Q: The site on ribosome modulation factor from Pseudomonadaceae is a largely helical surface where leucines, tyrosines and alanines lie beside acidic side chains. How does a nanobody cover the greasy parts while accommodating the charges?

Target: MTHSEKDQHWSLESLTKAYQQGYMAGLAGHSSQTQPFDASVPAAAWEAGWVDGEGQRRLSEEKLNRTPAADNPSANRKRA

Starting nanobody: QVQLVESGGGSVQAGGSLRLSCAASGSTDGILATGWYRQAPGKQRELVAAIFRIGGKYYADFVKGRFTISRDNAKNTVYLQMNSLKPEDTAVYYCKALLRDERNPDKTYSYWGQGTQVTVSS

Predicted complex (target, then binder):
């Protein structure tokens, strides 16, 4: 075939996979420098996912670390 | 099941604008990504833009900031704002949604809209 290049057309499926890989890396706390793609298009999808996964990681850590003591809400000690 | 209904296509002069809509109905909570493709006569269908569930976006190089993808979660609708249209943007535009299989999260499946014609005249 005269069209010898492998298809470099980026599909919704392939970009979603790159995005999801980035999301999982960000959620796990890995450096964004672990981005595995040579081509710029899937690299950008991975990086977008990484940002979103890091954000979710921070939200999940805040829920687990949600303690009123750090905010000093002492409303219940009015009995004195 | 998800159904996708596209609207907003039509004819416009070069330099003009159109806004395409892709309204999703059915079991839409599982949508991982929504994308717009286009296919001009004699050409392969190509991805134009995508929006991922959490909000990340992708744009093909040929749009060069002329198109903007966005989502209205309350209406389950994804939009493609198309500005500075050129005759080479003439194509049938298709919406595609990619979903995770609830029973097997490693699998995905997709639904396509019917396509909407965009014609840009010089």
């Amino acid at each position: 075939m005269t069209h010898s290049e492998k298809d470099q057309h980026w599909s919704l499926e392939s970009l979603t996979k790159a995005y999801q890989q980035g999301y999982m890396a960000g959620l796990a706390g890995h450096s964004s420098q672990t981005q595995p793609f040579d081509a710029s298009v899937p690299a950008a999808a991975w990086e977008a996912g990484w940002v979103d996964g890091e954000g979710q990681r921070r939200l999940s850590e805040e829920k687990l670390n949600r303690t009123p003591a750090a905010d000093n809400p002492s409303a219940n000690r009015k009995r004195a | 099941q998800v159904q996708l209904v596209e609207s907003g296509g039509g004819s416009v002069q070069a330099g003009g604008s159109l806004r395409l809509s892709c309204a999703a109905s059915g079991s839409t909570d599982g949508i991982l990504a929504t994308g717009w493709y286009r296919q001009a006569p004699g050409k392969q269908r190509e991805l134009v833009a995508a929006i991922f569930r959490i909000g990340g976006k992708y744009y093909a190089d040929f749009v060069k900031g002329r198109f903007t993808i966005s989502r209205d979660n309350a209406k389950n609708t994804v939009y493609l704002q198309m500005n500075s249209l050129k005759p080479e943007d003439t194509a049938v535009y298709y919406c595609k949604a990619l979903l995770r299989d609830e029973r097997n999260p490693d699998k995905t499946y997709s639904y396509w809209g019917q396509g909407t014609q965009v014609t840009v005249s010089s």

A: That depends on the size and polarity of its side chains. All structures and binding effects here are computed, not measured in a laboratory. Numbering runs sequentially along each chain, without an antibody scheme. Each candidate is compared with the working design, the best so far, and every substitution is in the nanobody.

Q: The first candidate combines G55P and K96R. G55, in CDR2, grazes target Y19 and D52, while K96, in CDR3, rests on target L12 and forms a salt bridge with E13. What happens?

A: It is predicted to bind far worse, with no reliable pose. Arginine keeps the charge but is bulkier, and proline restricts the backbone, so either could be responsible.

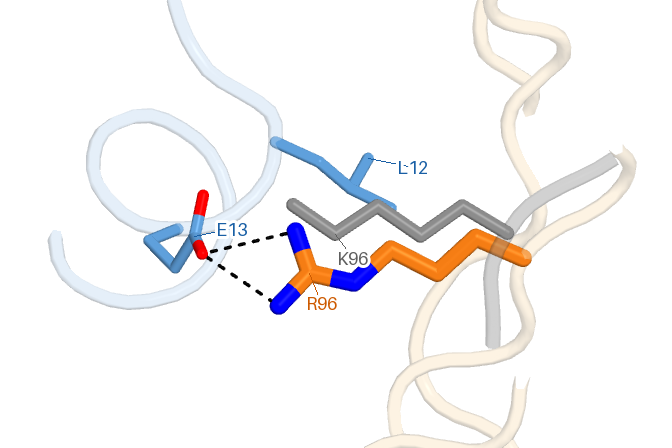
K96R beside target L12 and E13, with the old side chain gray, the new one orange and target residues blue. These views use one predicted model apiece and draw its polar contacts as dashes; the description keeps to bonds found in a majority of the models.

Q: What about L32P, F52L and I54V? L32 in CDR1 brushes target T16 and Q20. In CDR2, F52 lies against target L15, T16 and Y19, and I54 against Y23 and D52.

A: Predicted affinity is lower, and the binding geometry is uncertain. Shrinking both CDR2 side chains may leave gaps, though the proline could also matter.

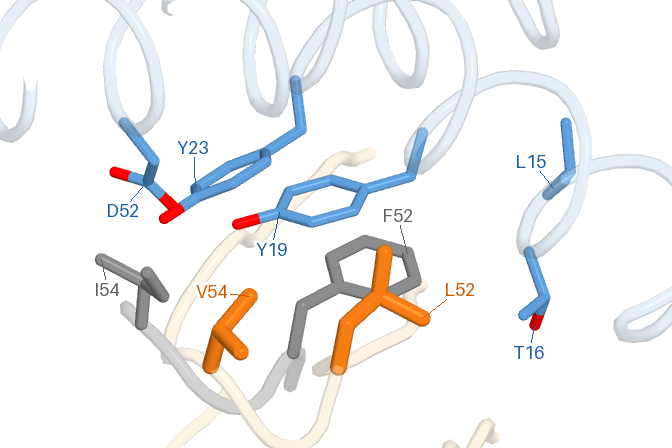
F52L and I54V with target L15, T16, Y19, Y23 and D52.

Q: Suppose F52Y adds a hydroxyl to that ring, and G56P replaces a CDR2 glycine that skims target Y19, A48 and D52?

A: The predicted effect is strongly negative, and no convincing complex emerges. Burying a hydroxyl or stiffening the loop could each be costly.

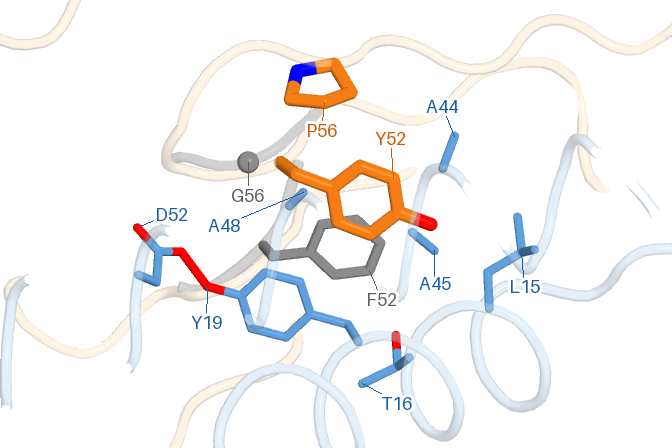
F52Y and G56P near target L15, T16, Y19 and D52.

Q: How do A50R, L98H and S110D fare? A50 in CDR2 lightly touches target L12. In CDR3, L98 covers target L12, E13 and T16, and S110 grazes E13.

A: They rank far worse, without a dependable pose. Plausibly, polar groups suit the L12 patch poorly, or the aspartate repels E13.

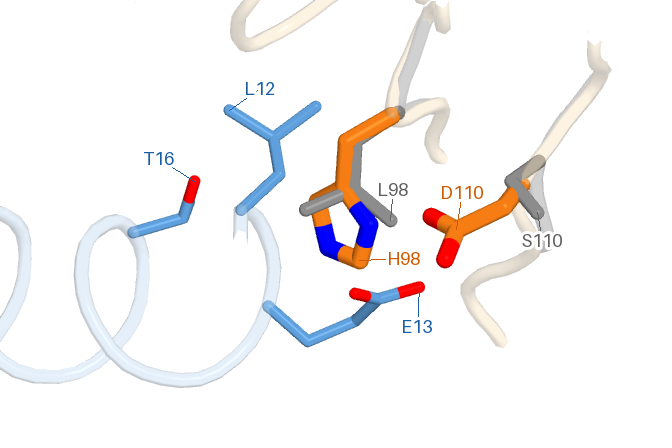
L98H and S110D laid onto the earlier pose, with target L12, E13 and T16.

Q: Y58 in CDR2 leans on target L15 and V41. What does Y58L do?

A: Predicted affinity is about unchanged, so the working design stays. Leucine keeps those contacts and adds target A45. The pose shifts, and framework Y37 gains a hydrogen bond to the backbone of target W10 but stops resting on L12. Gains and losses may cancel.

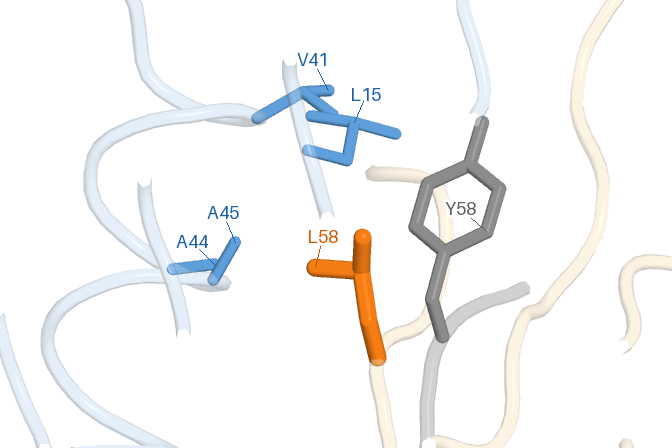
Y58L with target L15, V41, A44 and A45.

Q: A33 in CDR1 sits against target L12. What if A33S accompanies F52K, which replaces the ring over target L15, T16 and Y19?

A: Predicted affinity decreases sharply, and the nanobody cannot be placed with confidence. Both substitutions bring polar groups to largely nonpolar contacts, a likely penalty.

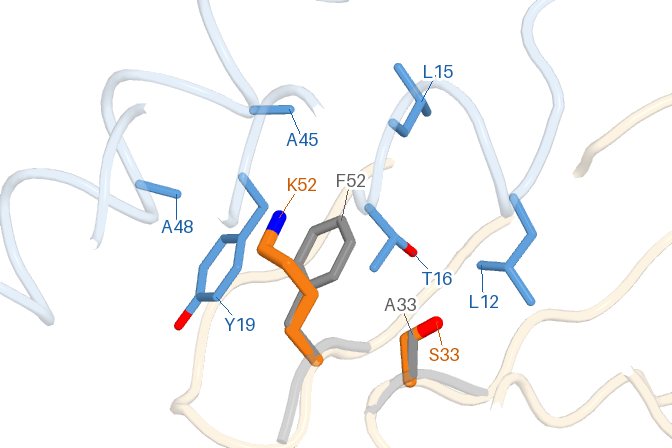
A33S and F52K laid onto the earlier pose, near target L12, L15, T16 and Y19.

Q: Take G56V, Y58F and K96D. G56 is near target Y19, A48 and D52, Y58 meets L15 and V41, and K96 pairs with E13.

A: That candidate ranks worse, with its pose unresolved. An acid facing E13 should turn attraction into repulsion, but the other substitutions may contribute.

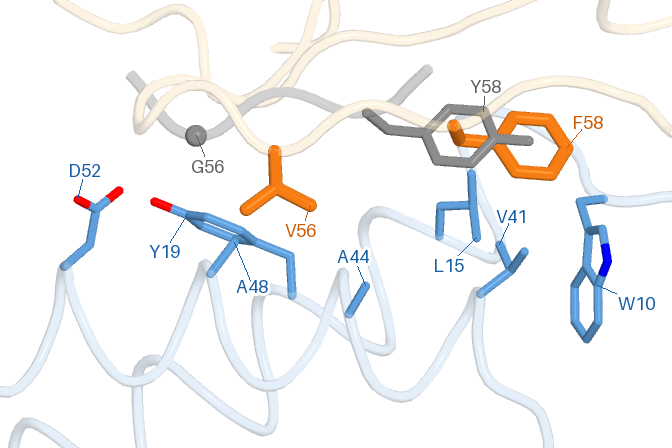
G56V and Y58F near target L15, Y19, V41, A48 and D52.

Q: And A33H, at the contact with target L12, together with I54V, at the contact with Y23 and D52?

A: The pair is predicted to bind much worse and yields no trustworthy pose. Histidine may crowd L12, while valine offers Y23 less surface.

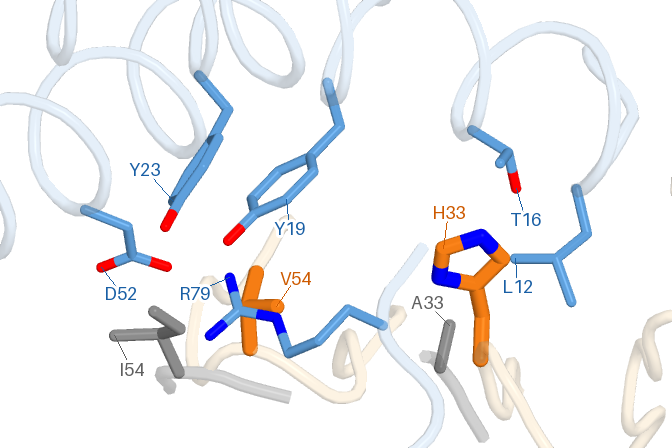
A33H and I54V near target L12, Y23 and D52.

Q: What does K96Y do alone, replacing the lysine that touches target L12 and pairs with E13?

A: The predicted effect is negative, and the arrangement is uncertain. Tyrosine cannot form the salt bridge, and its rigid ring may fit poorly where a slender, flexible chain lies.

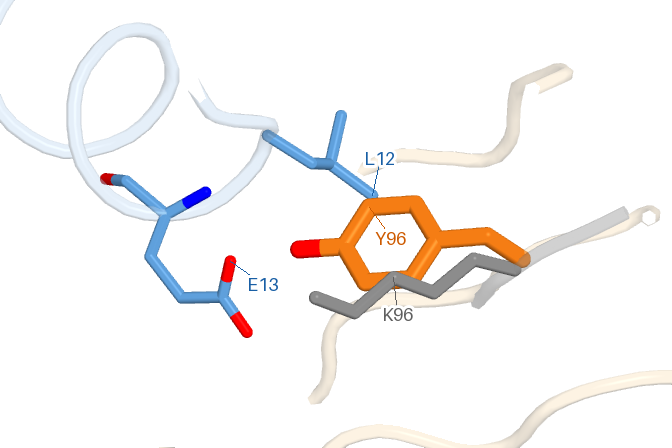
K96Y laid onto the earlier pose, with target L12 and E13.

Q: What about Y58A, which removes the ring lying against target L15 and V41?

A: Predicted affinity increases, and this becomes the working design. A58 touches target A45 instead, and framework D61 gains a hydrogen bond to target S40. A small side chain may let the surfaces settle closer, which leucine apparently does not achieve.

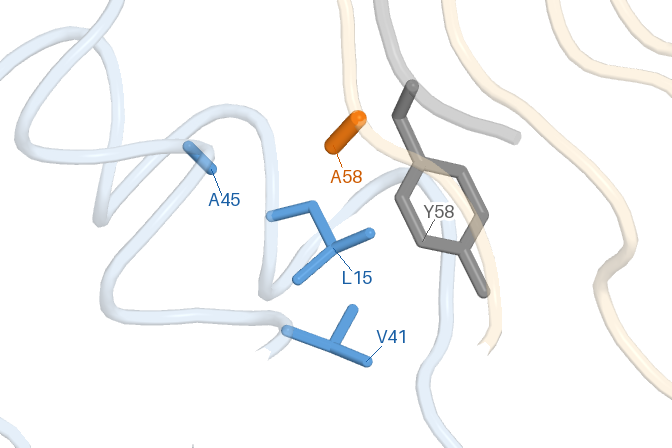
Y58A with target L15, V41 and A45.

Q: Next come G55L and R100K. G55 has only glancing contact with target Y19 and D52, as does R100 in CDR3 with Q20.

A: This candidate ranks better, and both substitutions are carried forward. The L55 backbone forms a hydrogen bond to target D52, while K100 has no persistent target contact. That bond may help, but neither substitution is tested alone.

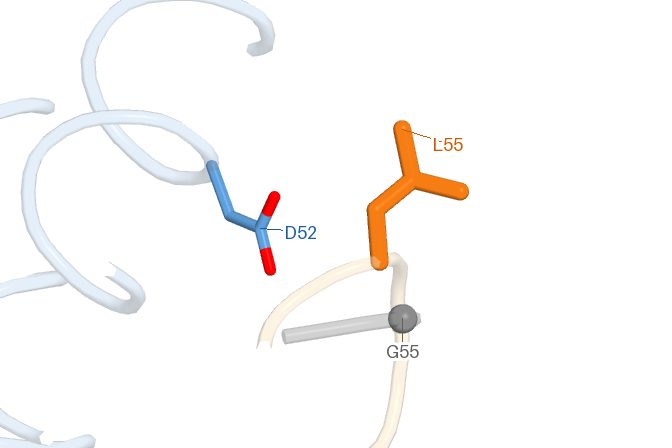
G55L beside target D52.

Q: How about F52M, K57Y and L98Q? F52 now touches target A45 as well as L15, T16 and Y19. K57 in CDR2 brushes target A44 and A48, and L98 covers L12, E13 and T16.

A: Predicted affinity is far lower, with no credible pose. Two hydrophobic contacts change at once, so the cause is unclear.

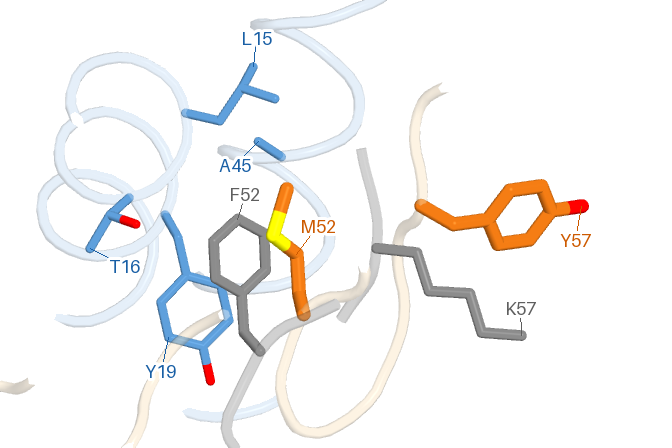
F52M and K57Y with target L15, T16, Y19 and A45.

Q: And L98Q by itself, at that contact with target L12, E13 and T16?

A: It ranks far worse. Glutamine still reaches L12 and E13 but loses T16, which the nanobody's L32 now touches. A polar amide is probably a poor replacement for leucine's branched hydrocarbon on this patch.

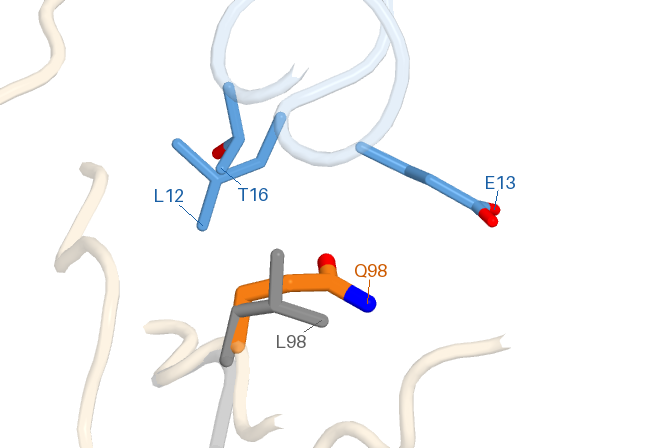
L98Q with target L12, E13 and T16.

Q: Consider I54F, L55G and L99F. I54 meets target Y23 and D52, the L55 backbone bonds to D52, and L99 in CDR3 has no lasting target contact.

A: The predicted effect is positive, and all three enter the working design. F54 keeps the same partners, the restored G55 only grazes Y19 and D52, and F99 makes no consistent contact. A broader ring against Y23 could explain the gain, though the credit cannot be separated.

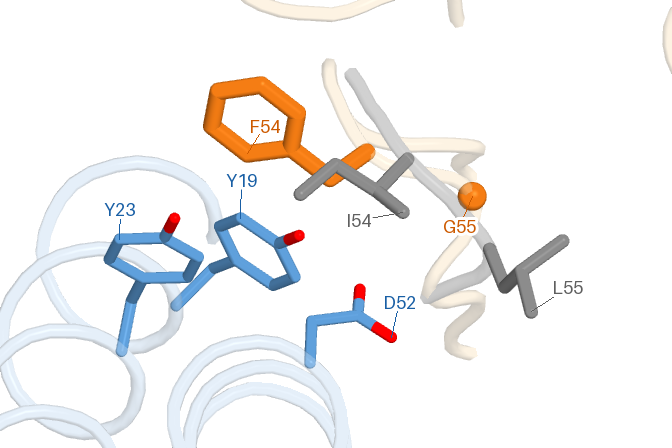
I54F and L55G with target Y19, Y23 and D52.

Q: G35 in CDR1 just reaches target L12. What follows from G35S with F52L, which changes the contact with L15, T16, Y19 and A45?

A: Predicted affinity decreases steeply, leaving the pose in doubt. Leucine may cover less of the patch than the ring does, or serine may intrude beside L12.

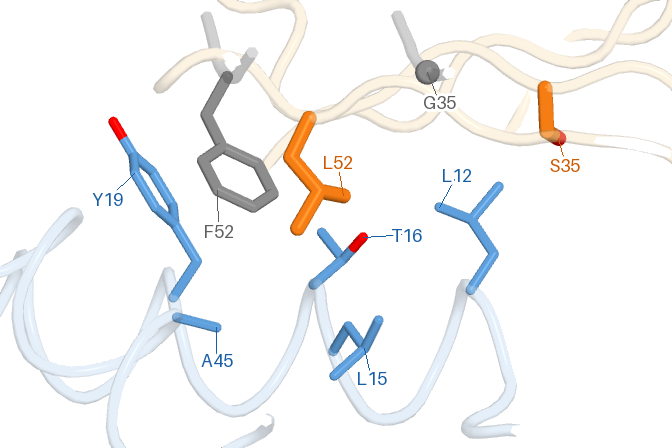
G35S and F52L with target L12, L15, T16, Y19 and A45.

Q: What does G55D do to the glycine at the edge of target Y19 and D52?

A: It is predicted to bind worse. D55 holds no stable contact with the target. Repulsion from D52 is a reasonable inference, since an earlier working design accommodates the larger, neutral leucine here.

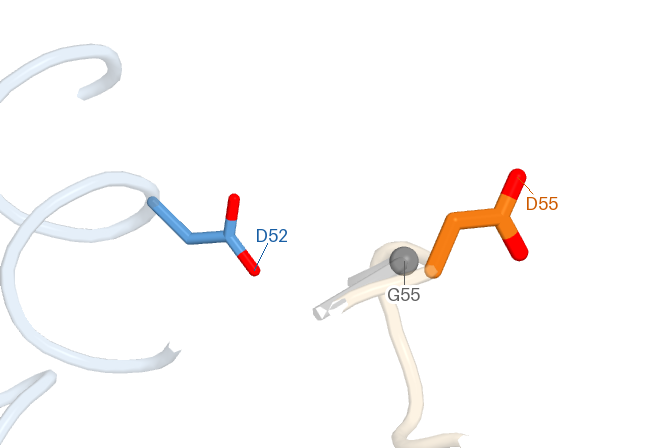
G55D beside target D52.

Q: What about G35M and A58V, where G35 grazes target L12 and A58 rests on A45?

A: Predicted affinity is much lower. M35 presses on target L12, and V58 touches A44 and A45, but framework Y37 loses its packing against L12, and framework L47 loses W10 and L15. The added bulk may wedge the framework away, so new contacts come at the expense of existing ones.

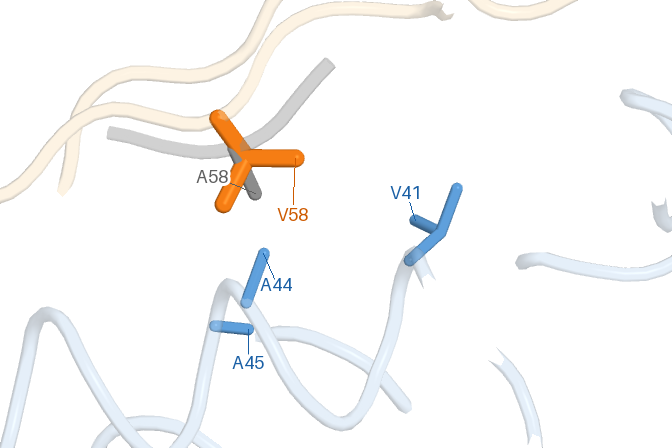
A58V with target V41, A44 and A45.

Q: Suppose F52Q replaces the ring on target L15, T16, Y19 and A45, and L98K the leucine on L12, E13 and T16?

A: The pair ranks far worse and has no well-defined pose. Lysine might attract E13, but that probably cannot repay making both hydrophobic contacts polar.

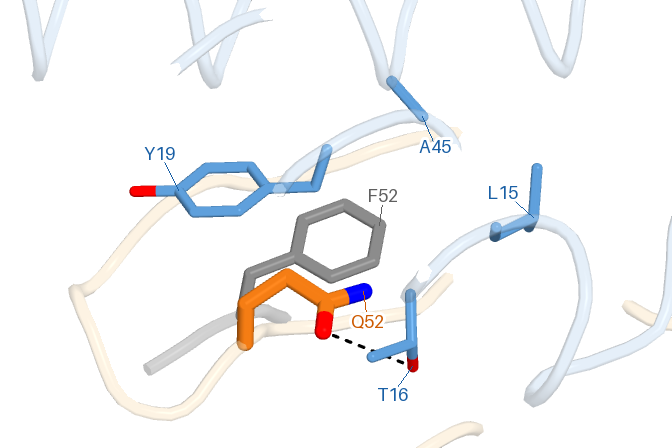
F52Q with target L15, T16, Y19 and A45.

Q: And A33M, F52D and K57R? A33 touches target L12, F52 covers L15, T16, Y19 and A45, and K57 skims A44 and A48.

A: The predicted effect is heavily negative, with no reliable placement. Burying aspartate is a likely cost, and methionine may crowd L12.

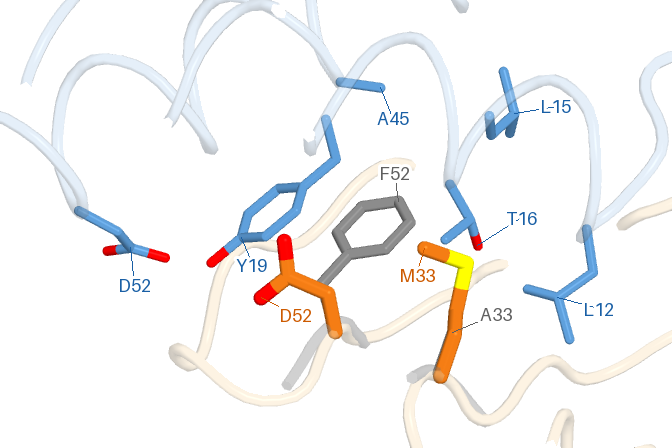
A33M and F52D laid onto the earlier pose, near target L12, L15, T16, Y19 and A45.

Q: Which design is best overall?

A: The one carrying I54F, Y58A, L99F and R100K. It is predicted to bind far better than the starting nanobody, with a confidently modelled interface.

Final nanobody: QVQLVESGGGSVQAGGSLRLSCAASGSTDGILATGWYRQAPGKQRELVAAIFRFGGKAYADFVKGRFTISRDNAKNTVYLQMNSLKPEDTAVYYCKALFKDERNPDKTYSYWGQGTQVTVSS

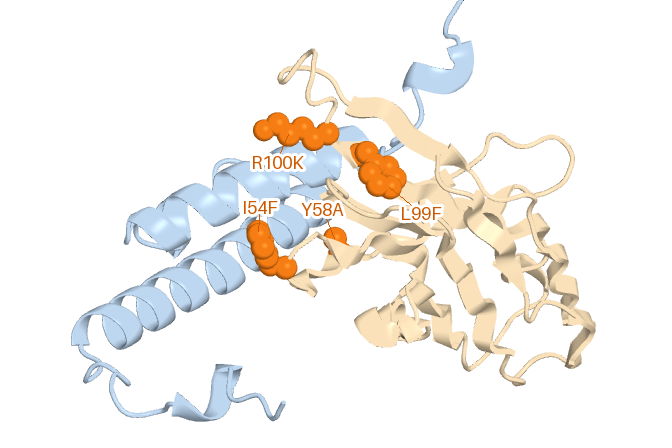
The final complex, with the target pale blue, the nanobody pale orange and side chains that differ from the start as orange spheres.

Q: What does this target want from a binder?

A: The predictions favor hydrophobic cover for target L12, L15, T16 and Y19, supplied by the nanobody's A33, F52 and L98 and by framework Y37 and L47. Every candidate replacing F52 ranks worse, although each also carries other substitutions. Single substitutions support leucine at 98, lysine at 96 opposite target E13, and alanine at 58 against target A45. Phenylalanine at 54 appears to suit target Y23, while the contacts explain no benefit from F99 or K100.

Modelled hydrogen bonds complete the interface, running from nanobody Y37 to the backbone of target L12, from Q44 to H9, from D61 to S40, and from the G56 backbone to D52.

The predictions argue against a polar residue at 98, an acid at 55 and giving up the salt bridge at 96. Less certainly, since these changes only come in combinations, they disfavor bulk at 33 or 35, polar replacements for F52 and proline at 55 or 56.